The target is a DUF192 domain-containing protein from the Bacteroidota/Chlorobiota group.

Target sequence: MKYSIFLVLLVLLTASCQDSSETIPPPSLPEIPFRVDGTLDFLRVGEPILSLDIEIADTDSLRERGMMQRTSFPPESGMLFVFDAQEPRQFWMGNTPLSLDLLFISMDSVVVDIAKRAKPFSDEPIVGGQPAQFVLEVPGGFTDTRGIVEGDRIRWVRN

Starting antibody Fv, with VH and VL each numbered sequentially: VH: EVQLVQSGAEVKKPGASVKVSCKASGYTLTDNHIHWVRQAPGQGLEWIGYIKPHNGAATYARKFQGRVTMTADTSTSTVYMELSSLRSEDTAVYYCARMTKTMYGTFAYWGQGTLVTVSS VL: DVQVTQSPSSLSASVGDRVTITCRSSQSLLYGKYIQRLSWYLHKPGKAPQLLIYEGSKRASGVPDRFSGSGSGTDFTLTISSLQPEDFATYYCQQGLSLPLTFGQGTKVEIK

The predicted pose of the binder on its target:
């Protein structure tokens, strides 16, 4: 028990080191809380194999903000961009501190292209390799780690 | 509700400077770049330049290089465009505008415009 | 610099008419595989420009479906299928491919 308390203190010290800025933190950009607006399942043979909590960006203002200023996802979470039609899509990574995987998803709910490990803060827009009606943003590397590939199907619902 | 609200109309003499403000609301100023566009009476729209509020870097059209300065104040969510050595042909409505994450290359939001009149 | 040129410079039309305006670019406005960096704006005196069409053919949110855009590369068209009283304005195309960003000279649509 005494050694577990010291291990917890070491973890807290390392977490504190991760949080501590060298001096005065820059004027903070507001942390934007992650919303849970729905769920998204990845499907294999019609069965869910992985479920995410999703924040839904389905208005112009929500889509334009996206993951800007956000430094983390909650566990098993992503942001789903919803558009009115299946069309060519471009995404600008300005003021986006996270590396992201972007999954371009057809109107038939099929992953048709994956832009992997999009570079944080890039001014160069990412263009989807295929037209899409939905785009799912998840942490960079997520699709490799979880084995998500083009051709996979999804299902999503609002809360 | 993204809004860009600009300062009021100004009357200046030739050789003076003008500083127009553009206050952003409905988003965080550093999330995007702010562009400036003007329209002189009887003329089309003309791009002046843009500023990156997160680091203060700016790029100006060649025509305005040396006379325009853009600055940002993140604490007040405001950008400024200052045009110096004013001439009568600088009489125009000046707009701030911005793009979006998914409409890059396009001005989705505009300020209401600021009339600057340069008269002797 | 990329130039965009509109035609016509002005036109007279009646409510209910179909109106077409063309925009020609000195260079292709294609970005990547699919993205046409061409936008259309409506502009009325005393108001800010209003985005109508982006990426050549995509209608901005809240824009009536009588407005449509078409074209690719260097040649683009804005169509108003049935002109309404509020549509009498000046229309501008704009290229968003390279700096400096440039606008067409404008097309004034006037009541006949």
């Amino acid at each position: 028990m005494k050694y577990s308390i010291f291990l917890v203190l070491l973890v807290l010290l390392t977490a504190s080191c991760q949080d501590s800025s060298e001096t005065i933190p820059p004027p903070s950009l507001p942390e934007i809380p992650f919303r849970v607006d729905g769920t998204l399942d990845f499907l294999r043979v019609g069965e869910p194999i992985l479920s995410l909590d999703i924040e839904i960006a389905d208005t112009d203002s929500l889509r334009e903000r996206g993951m800007m200023q956000r430094t983390s996802f909650p566990p098993e979470s992503g942001m789903l961009f919803v558009f009115d039609a299946q069309e060519p899509r471009q995404f600008w990574m300005g003021n986006t501190p996270l590396s992201l995987d972007l999954l371009f998803i057809s109107m038939d709910s099929v992953v048709v292209d994956i832009a992997k490990r999009a570079k944080p803060f890039s001014d160069e827009p990412i263009v989807g390799g295929q037209p899409a009606q939905f785009v799912l943003e998840v942490p960079g590397g997520f699709t490799d780690t979880r084995g998500i590939v083009e051709g996979d199907r999804i299902r999503w619902v609002r809360n | 509700e993204v809004q860009l609200v600009q300062s009021g109309a100004e009357v200046k003499k030739p050789g003076a400077s003008v500083k127009v403000s553009c206050k952003a609301s409905g988003y965080t100023l550093t999330d995007n770049h702010i562009h400036w566009v003007r329209q002189a009476p009887g003329q089309g729209l003309e791009w002046i330049g843009y500023i990156k509020p997160h680091n203060g870097a700016a790029t100006y059209a060649r025509k305005f290089q040396g006379r325009v300065t853009m600055t940002a104040d993140t604490s007040t969510s405001t950008v400024y465009m200052e045009l110096s050595s004013l001439r009568s042909e600088d009489t125009a409505v000046y707009y701030c505008a911005r793009m979006t994450k998914t409409m890059y290359g396009t001005f989705a939001y505009w300020g209401q415009g600021t009339l600057v009149t340069v008269s002797s | 610099d990329v130039q965009v040129t509109q035609s016509p410079s002005s036109l007279s039309a009646s409510v209910g008419d179909r109106v077409t305006i063309t925009c020609r670019s000195s260079q292709s406005l294609l970005y990547g595989k699919y993205i046409q960096r061409l936008s259309w704006y409506l502009h009325k005196p005393g108001k800010a420009p209003q985005l109508l069409i982006y990426e050549g053919s995509k209608r901005a949110s809240g824009v009536p479906d009588r407005f449509s855009g078409s074209g690719s590369g260097t040649d683009f068209t804005l169509t108003i299928s049935s002109l309404q009283p509020e549509d009498f304005a000046t229309y501008y195309c704009q290229q968003g491919l390279s700096l400096p960003l440039t606008f067409g000279q404008g097309t004034k649509v006037e009541i006949k």

Every structure and binding effect here is predicted by computer rather than measured at the bench.

## Step 1: VH 28 and VL 35

Q: VH T28 hydrogen-bonds to target Q69, and VL I35 rests against target P88, R89, Q90 and V127. Are T to S at position 28 and I to M at position 35, together, affinity-enhancing, affinity-reducing or affinity-neutral?

A: Affinity-neutral, as predicted, so the starting design remains our template, the best so far. Methionine keeps the same neighbours, and serine still touches Q69 without the hydrogen bond.

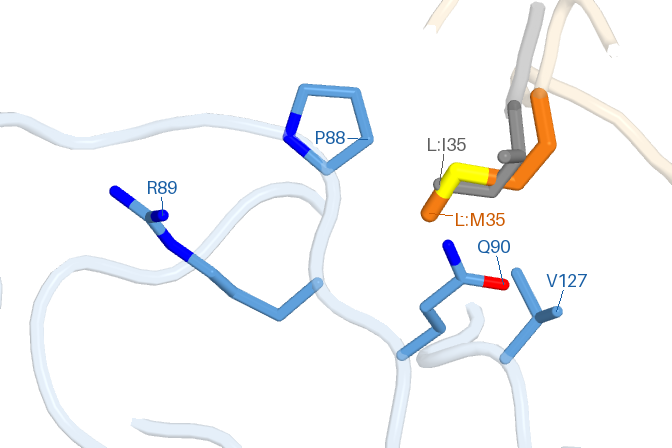
VL I to M at position 35 (old side chain gray, new orange) beside target P88, R89, Q90 and V127 (blue). Here and below, any dashes link polar atoms that lie close in one sampled model; the description keeps to bonds found in a majority of the models.

## Step 2: VH 32 and 101

Q: VH N32 touches target W92. VH K101 lies against target F81 and F91 and salt-bridges target E137. How would you describe the impact of N to P at position 32 with K to T at position 101?

A: Negligible, the prediction suggests. Proline adds contacts with target M68 and G94, while threonine loses F81 and E137. Gain and loss may cancel.

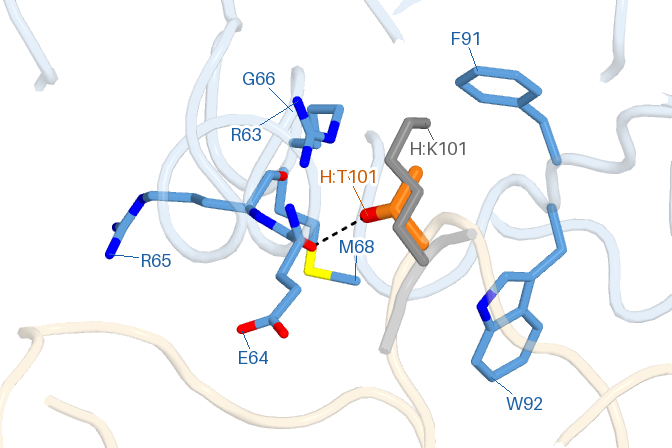
VH K to T at position 101, with target E64, R65, F91 and W92.

## Step 3: VH 29 and VL 61

Q: VH L29 has no stable contact, and VL S61 only grazes target D60. What do L to Y at position 29 and S to Y at position 61 do to binding strength?

A: Predicted strength increases, and both join the template. VH Y29 reaches target L29, Q69 and N95, while VL Y61 meets target T59 and D60. The larger rings probably bridge gaps, though neither earns the credit alone.

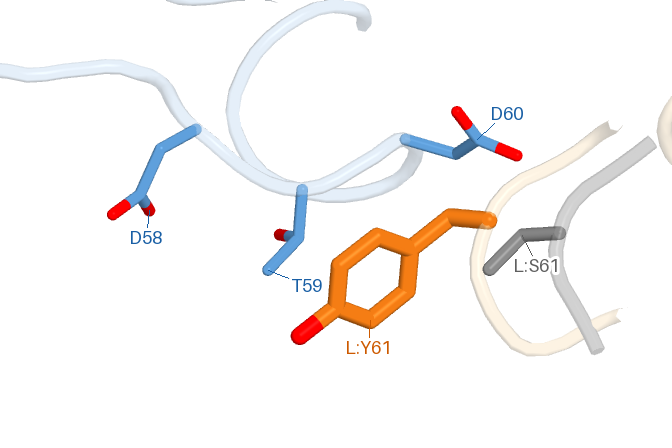
VL S to Y at position 61, near target T59 and D60.

## Step 4: VH 101 and VL 61

Q: VH K101 pairs with target E137, and VL Y61 covers target T59 and D60. If I introduce K to I at position 101 and Y to S at position 61, does binding go down?

A: Yes, predicted binding drops. Isoleucine nestles among target F81, F91 and W92 without the salt bridge, and serine loses T59. Either edit could be responsible.

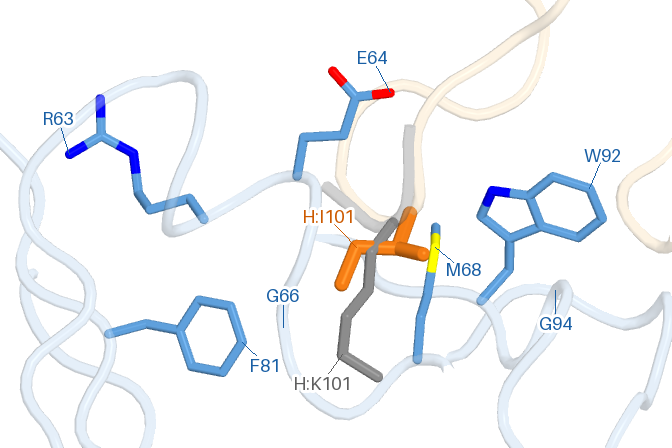
VH K to I at position 101, among target E64, F81 and W92.

## Step 5: VH 32

Q: VH N32 now just brushes target E64, M68, W92 and N95. Would N to P at position 32 alone make a stronger or weaker candidate?

A: Stronger, by prediction, and the template adopts it. Proline sits against target M68, W92, G94 and N95, and the VH T30 backbone bonds to N95. Its rigid, nonpolar ring probably suits this patch and steadies the loop.

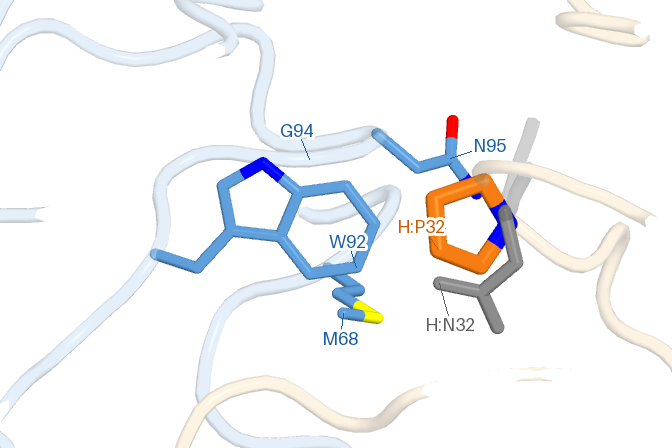
VH N to P at position 32, with the old binder overlaid on the new pose, beside target M68, W92, G94 and N95.

## Step 6: VH 104 and VL 27

Q: VH Y104 leans on target W92 and P125, its backbone bonded to target Q90. VL Q27 has no lasting contact. How should we categorise Y to V at position 104 with Q to V at position 27?

A: Affinity-reducing, as modelled. VH V104 touches all three residues but loses the hydrogen bond. A small branched group may be a poor substitute for the ring.

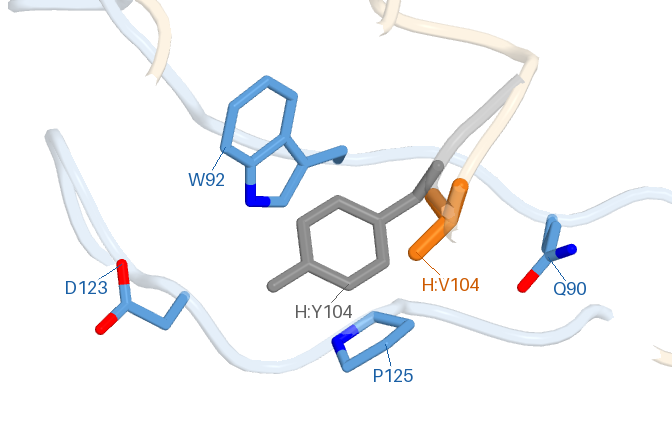
VH Y to V at position 104, facing target Q90, W92 and P125.

## Step 7: VL 27

Q: VL Q27 lacks a steady partner. What is the impact of Q to S at position 27?

A: Negligible, by prediction. Serine finds no partner either, which likely explains the tolerance.

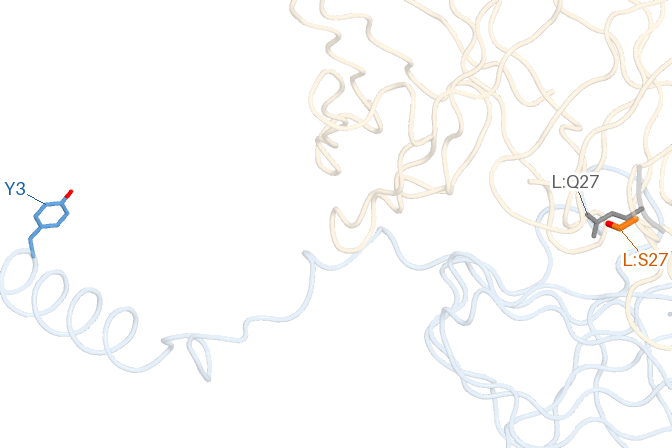
VL Q to S at position 27, with target Y3.

## Step 8: VH 57 and 101

Q: VH A57 makes no regular contact, while VH K101 engages target F81, F91 and E137. How do A to H at position 57 and K to Q at position 101 affect binding strength?

A: Computed strength decreases. Histidine adds no contact. Glutamine bonds to target T96 but loses those three partners, perhaps because it offers neither charge nor enough nonpolar surface.

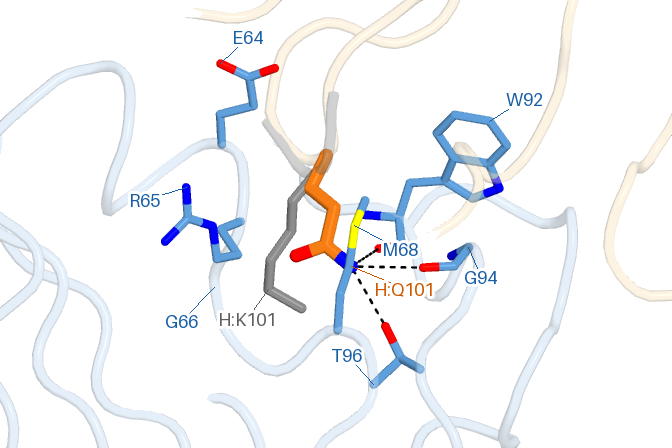
VH K to Q at position 101, near target W92 and T96.

## Step 9: VH 32 and 104

Q: VH P32 touches target M68, W92, G94 and N95, and VH Y104 touches target W92 and P125. With P to N at position 32 and Y to W at position 104, does binding go down?

A: Yes, it is predicted to drop. Tryptophan preserves the tyrosine's contacts, while asparagine loses G94 and N95. Given step 5, removing proline is the likelier cause.

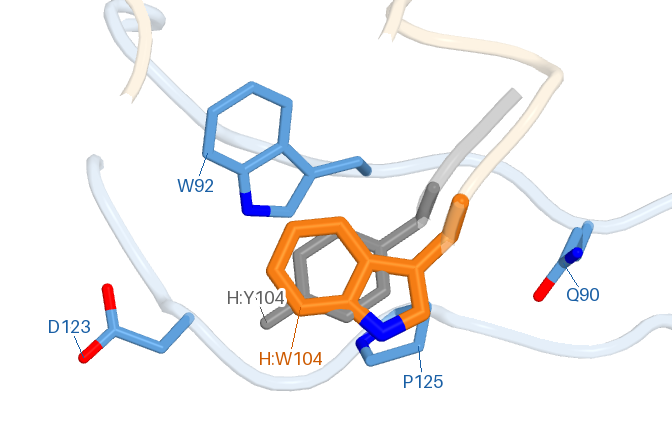
VH Y to W at position 104, beside target Q90, W92 and P125.

## Step 10: VH 32 and 101

Q: VH P32 rests on target M68 and W92, and VH K101 reaches target F81 and E137. Would P to N at position 32 with K to T at position 101 be stronger or weaker?

A: Far weaker, the prediction says. These positions lose all four contacts, although asparagine bonds to target N95. Unlike in step 2, there is no proline to offset threonine's apparent cost.

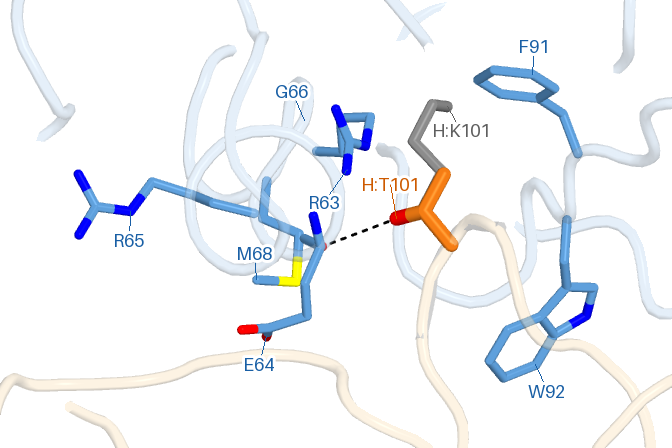
VH K to T at position 101, among target E64, F91 and W92.

## Step 11: VH 102 and VL 98

Q: VH T102 touches target F91, and VL S98 has no consistent partner. Which category fits T to H at position 102 with S to W at position 98?

A: Affinity-reducing, as computed. Histidine adds target R63 and F83, and tryptophan finds target K2, but VH K101 stops pressing against target E64. The extra bulk may disturb the fit.

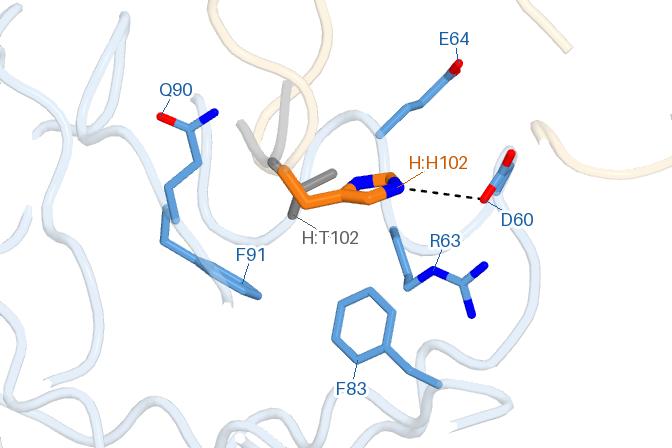
VH T to H at position 102, with target R63, F83 and F91.

## Step 12: VL 61 and 98

Q: VL Y61 lies against target D60, while VL S98 has no firm contact. How would you describe Y to R at position 61 with S to G at position 98?

A: The expected impact is negligible. Arginine salt-bridges D60, perhaps an even trade for the ring, and glycine gains no contact.

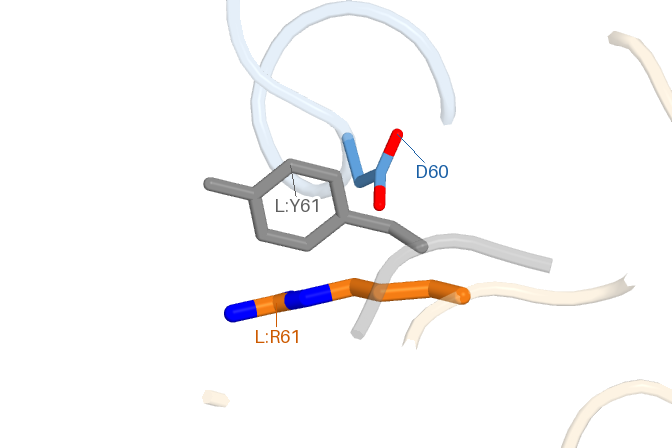
VL Y to R at position 61, beside target D60.

## Step 13: VH 101 and VL 37

Q: VH K101 contacts target E64, G66, F81, F91, W92 and E137. VL R37 hydrogen-bonds to target Q90. What happens to binding strength with K to I at position 101 and R to K at position 37?

A: Modelled strength increases, and both enter the template. Isoleucine fits against target M68 and F81 and retains the backbone bond to W92, while VL K37 still holds Q90. Nonpolar packing can apparently replace the salt bridge, though neither edit is isolated. Step 4 may therefore have suffered from losing VL Y61.

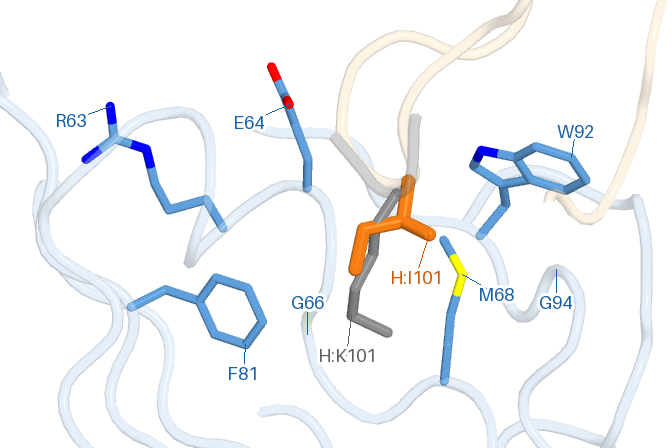
VH K to I at position 101, near target M68, F81 and W92.

## Step 14: VH 101

Q: VH I101 touches target M68 and F81. If I introduce I to V at position 101, does binding go down?

A: Yes, modelled binding drops. Valine touches target E64 and W92 instead. One carbon smaller, it probably cannot fill the same space.

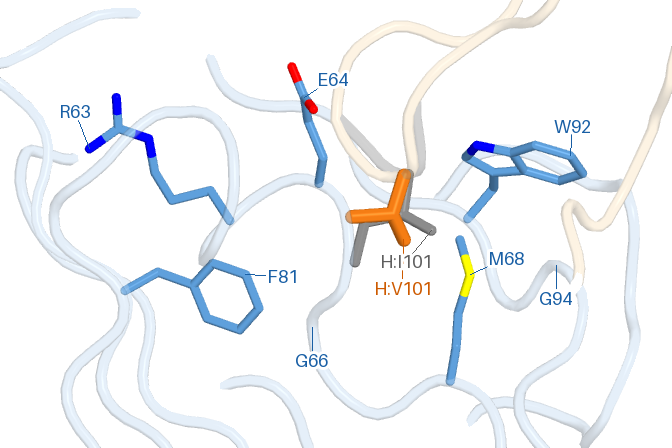
VH I to V at position 101, with target E64, M68, F81 and W92.

## Step 15: VH 55

Q: VH N55 has no persistent target contact. Would N to K at position 55 make a stronger or weaker candidate?

A: Much weaker, by prediction. Lysine finds no partner either. Contacts shift elsewhere, including a lost backbone bond from VH T100 to target W92, but they do not clearly explain so large a drop.

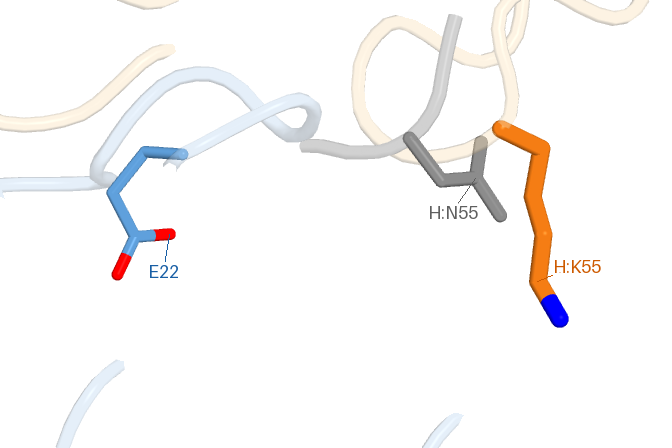
VH N to K at position 55, with target E22.

## Step 16: VH 54 and 108

Q: VH H54 rests on target F121, and VH A108 has no stable contact. How should we categorise H to V at position 54 with A to R at position 108?

A: Affinity-enhancing, as predicted, and the template takes both. Valine meets target N95, and arginine skims target D60 and E64. Positive charge near those acids may help, but the contacts leave the cause uncertain.

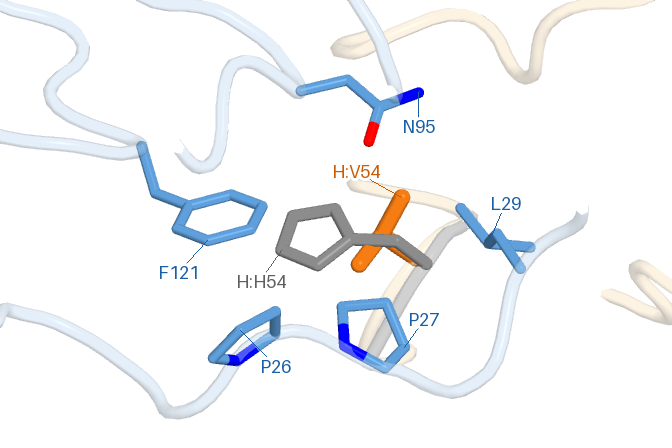
VH H to V at position 54, near target N95 and F121.

## Step 17: VH 55

Q: VH N55 now grazes target I24. What does N to W at position 55 do to binding strength?

A: Predicted strength decreases. Tryptophan reaches target P26 and F121, but VH V54 loses target N95. Since lysine also fares badly, the smaller asparagine may support the loop's shape.

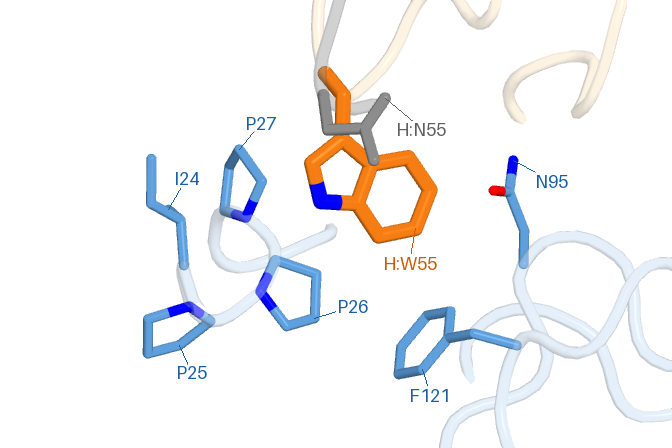
VH N to W at position 55, beside target I24, P26 and F121.

## What this target wants

The template from step 16 is the best design, predicted to bind far better than the start, with a confidently modelled interface. It carries VH Y29, P32, V54, I101 and R108, plus VL K37 and Y61.

Final sequence: VH: EVQLVQSGAEVKKPGASVKVSCKASGYTYTDPHIHWVRQAPGQGLEWIGYIKPVNGAATYARKFQGRVTMTADTSTSTVYMELSSLRSEDTAVYYCARMTITMYGTFRYWGQGTLVTVSS VL: DVQVTQSPSSLSASVGDRVTITCRSSQSLLYGKYIQKLSWYLHKPGKAPQLLIYEGSKRAYGVPDRFSGSGSGTDFTLTISSLQPEDFATYYCQQGLSLPLTFGQGTKVEIK

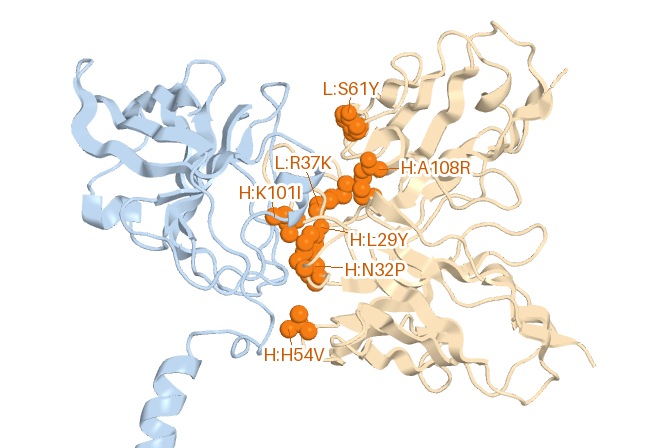
The final complex, with the target pale blue, the binder pale orange and side chains that differ from the start as orange spheres.

The predictions favor snug nonpolar packing around target M68, F81 and W92. The clearest evidence is for proline at VH 32 and for isoleucine over valine at VH 101, whose backbone bonds to W92. Tyrosines at VH 29 and VL 61 help as a pair, as do VH V54 and R108. Arginine also appears acceptable at VL 61.

Around that core, the favored design keeps aromatic rings at VH 104, VL 31 and VL 34 against the target's proline-bearing loops. Polar partners complete it: VH H33 and K52 for target D123, and VL K37 and E55 for target Q90.

The predictions argue against lysine or tryptophan at VH 55. With less certainty, because those edits come in pairs, they also discourage threonine or glutamine at VH 101, histidine at VH 102 and valine at VH 104. Added bulk is no guarantee, even when it touches more of the target.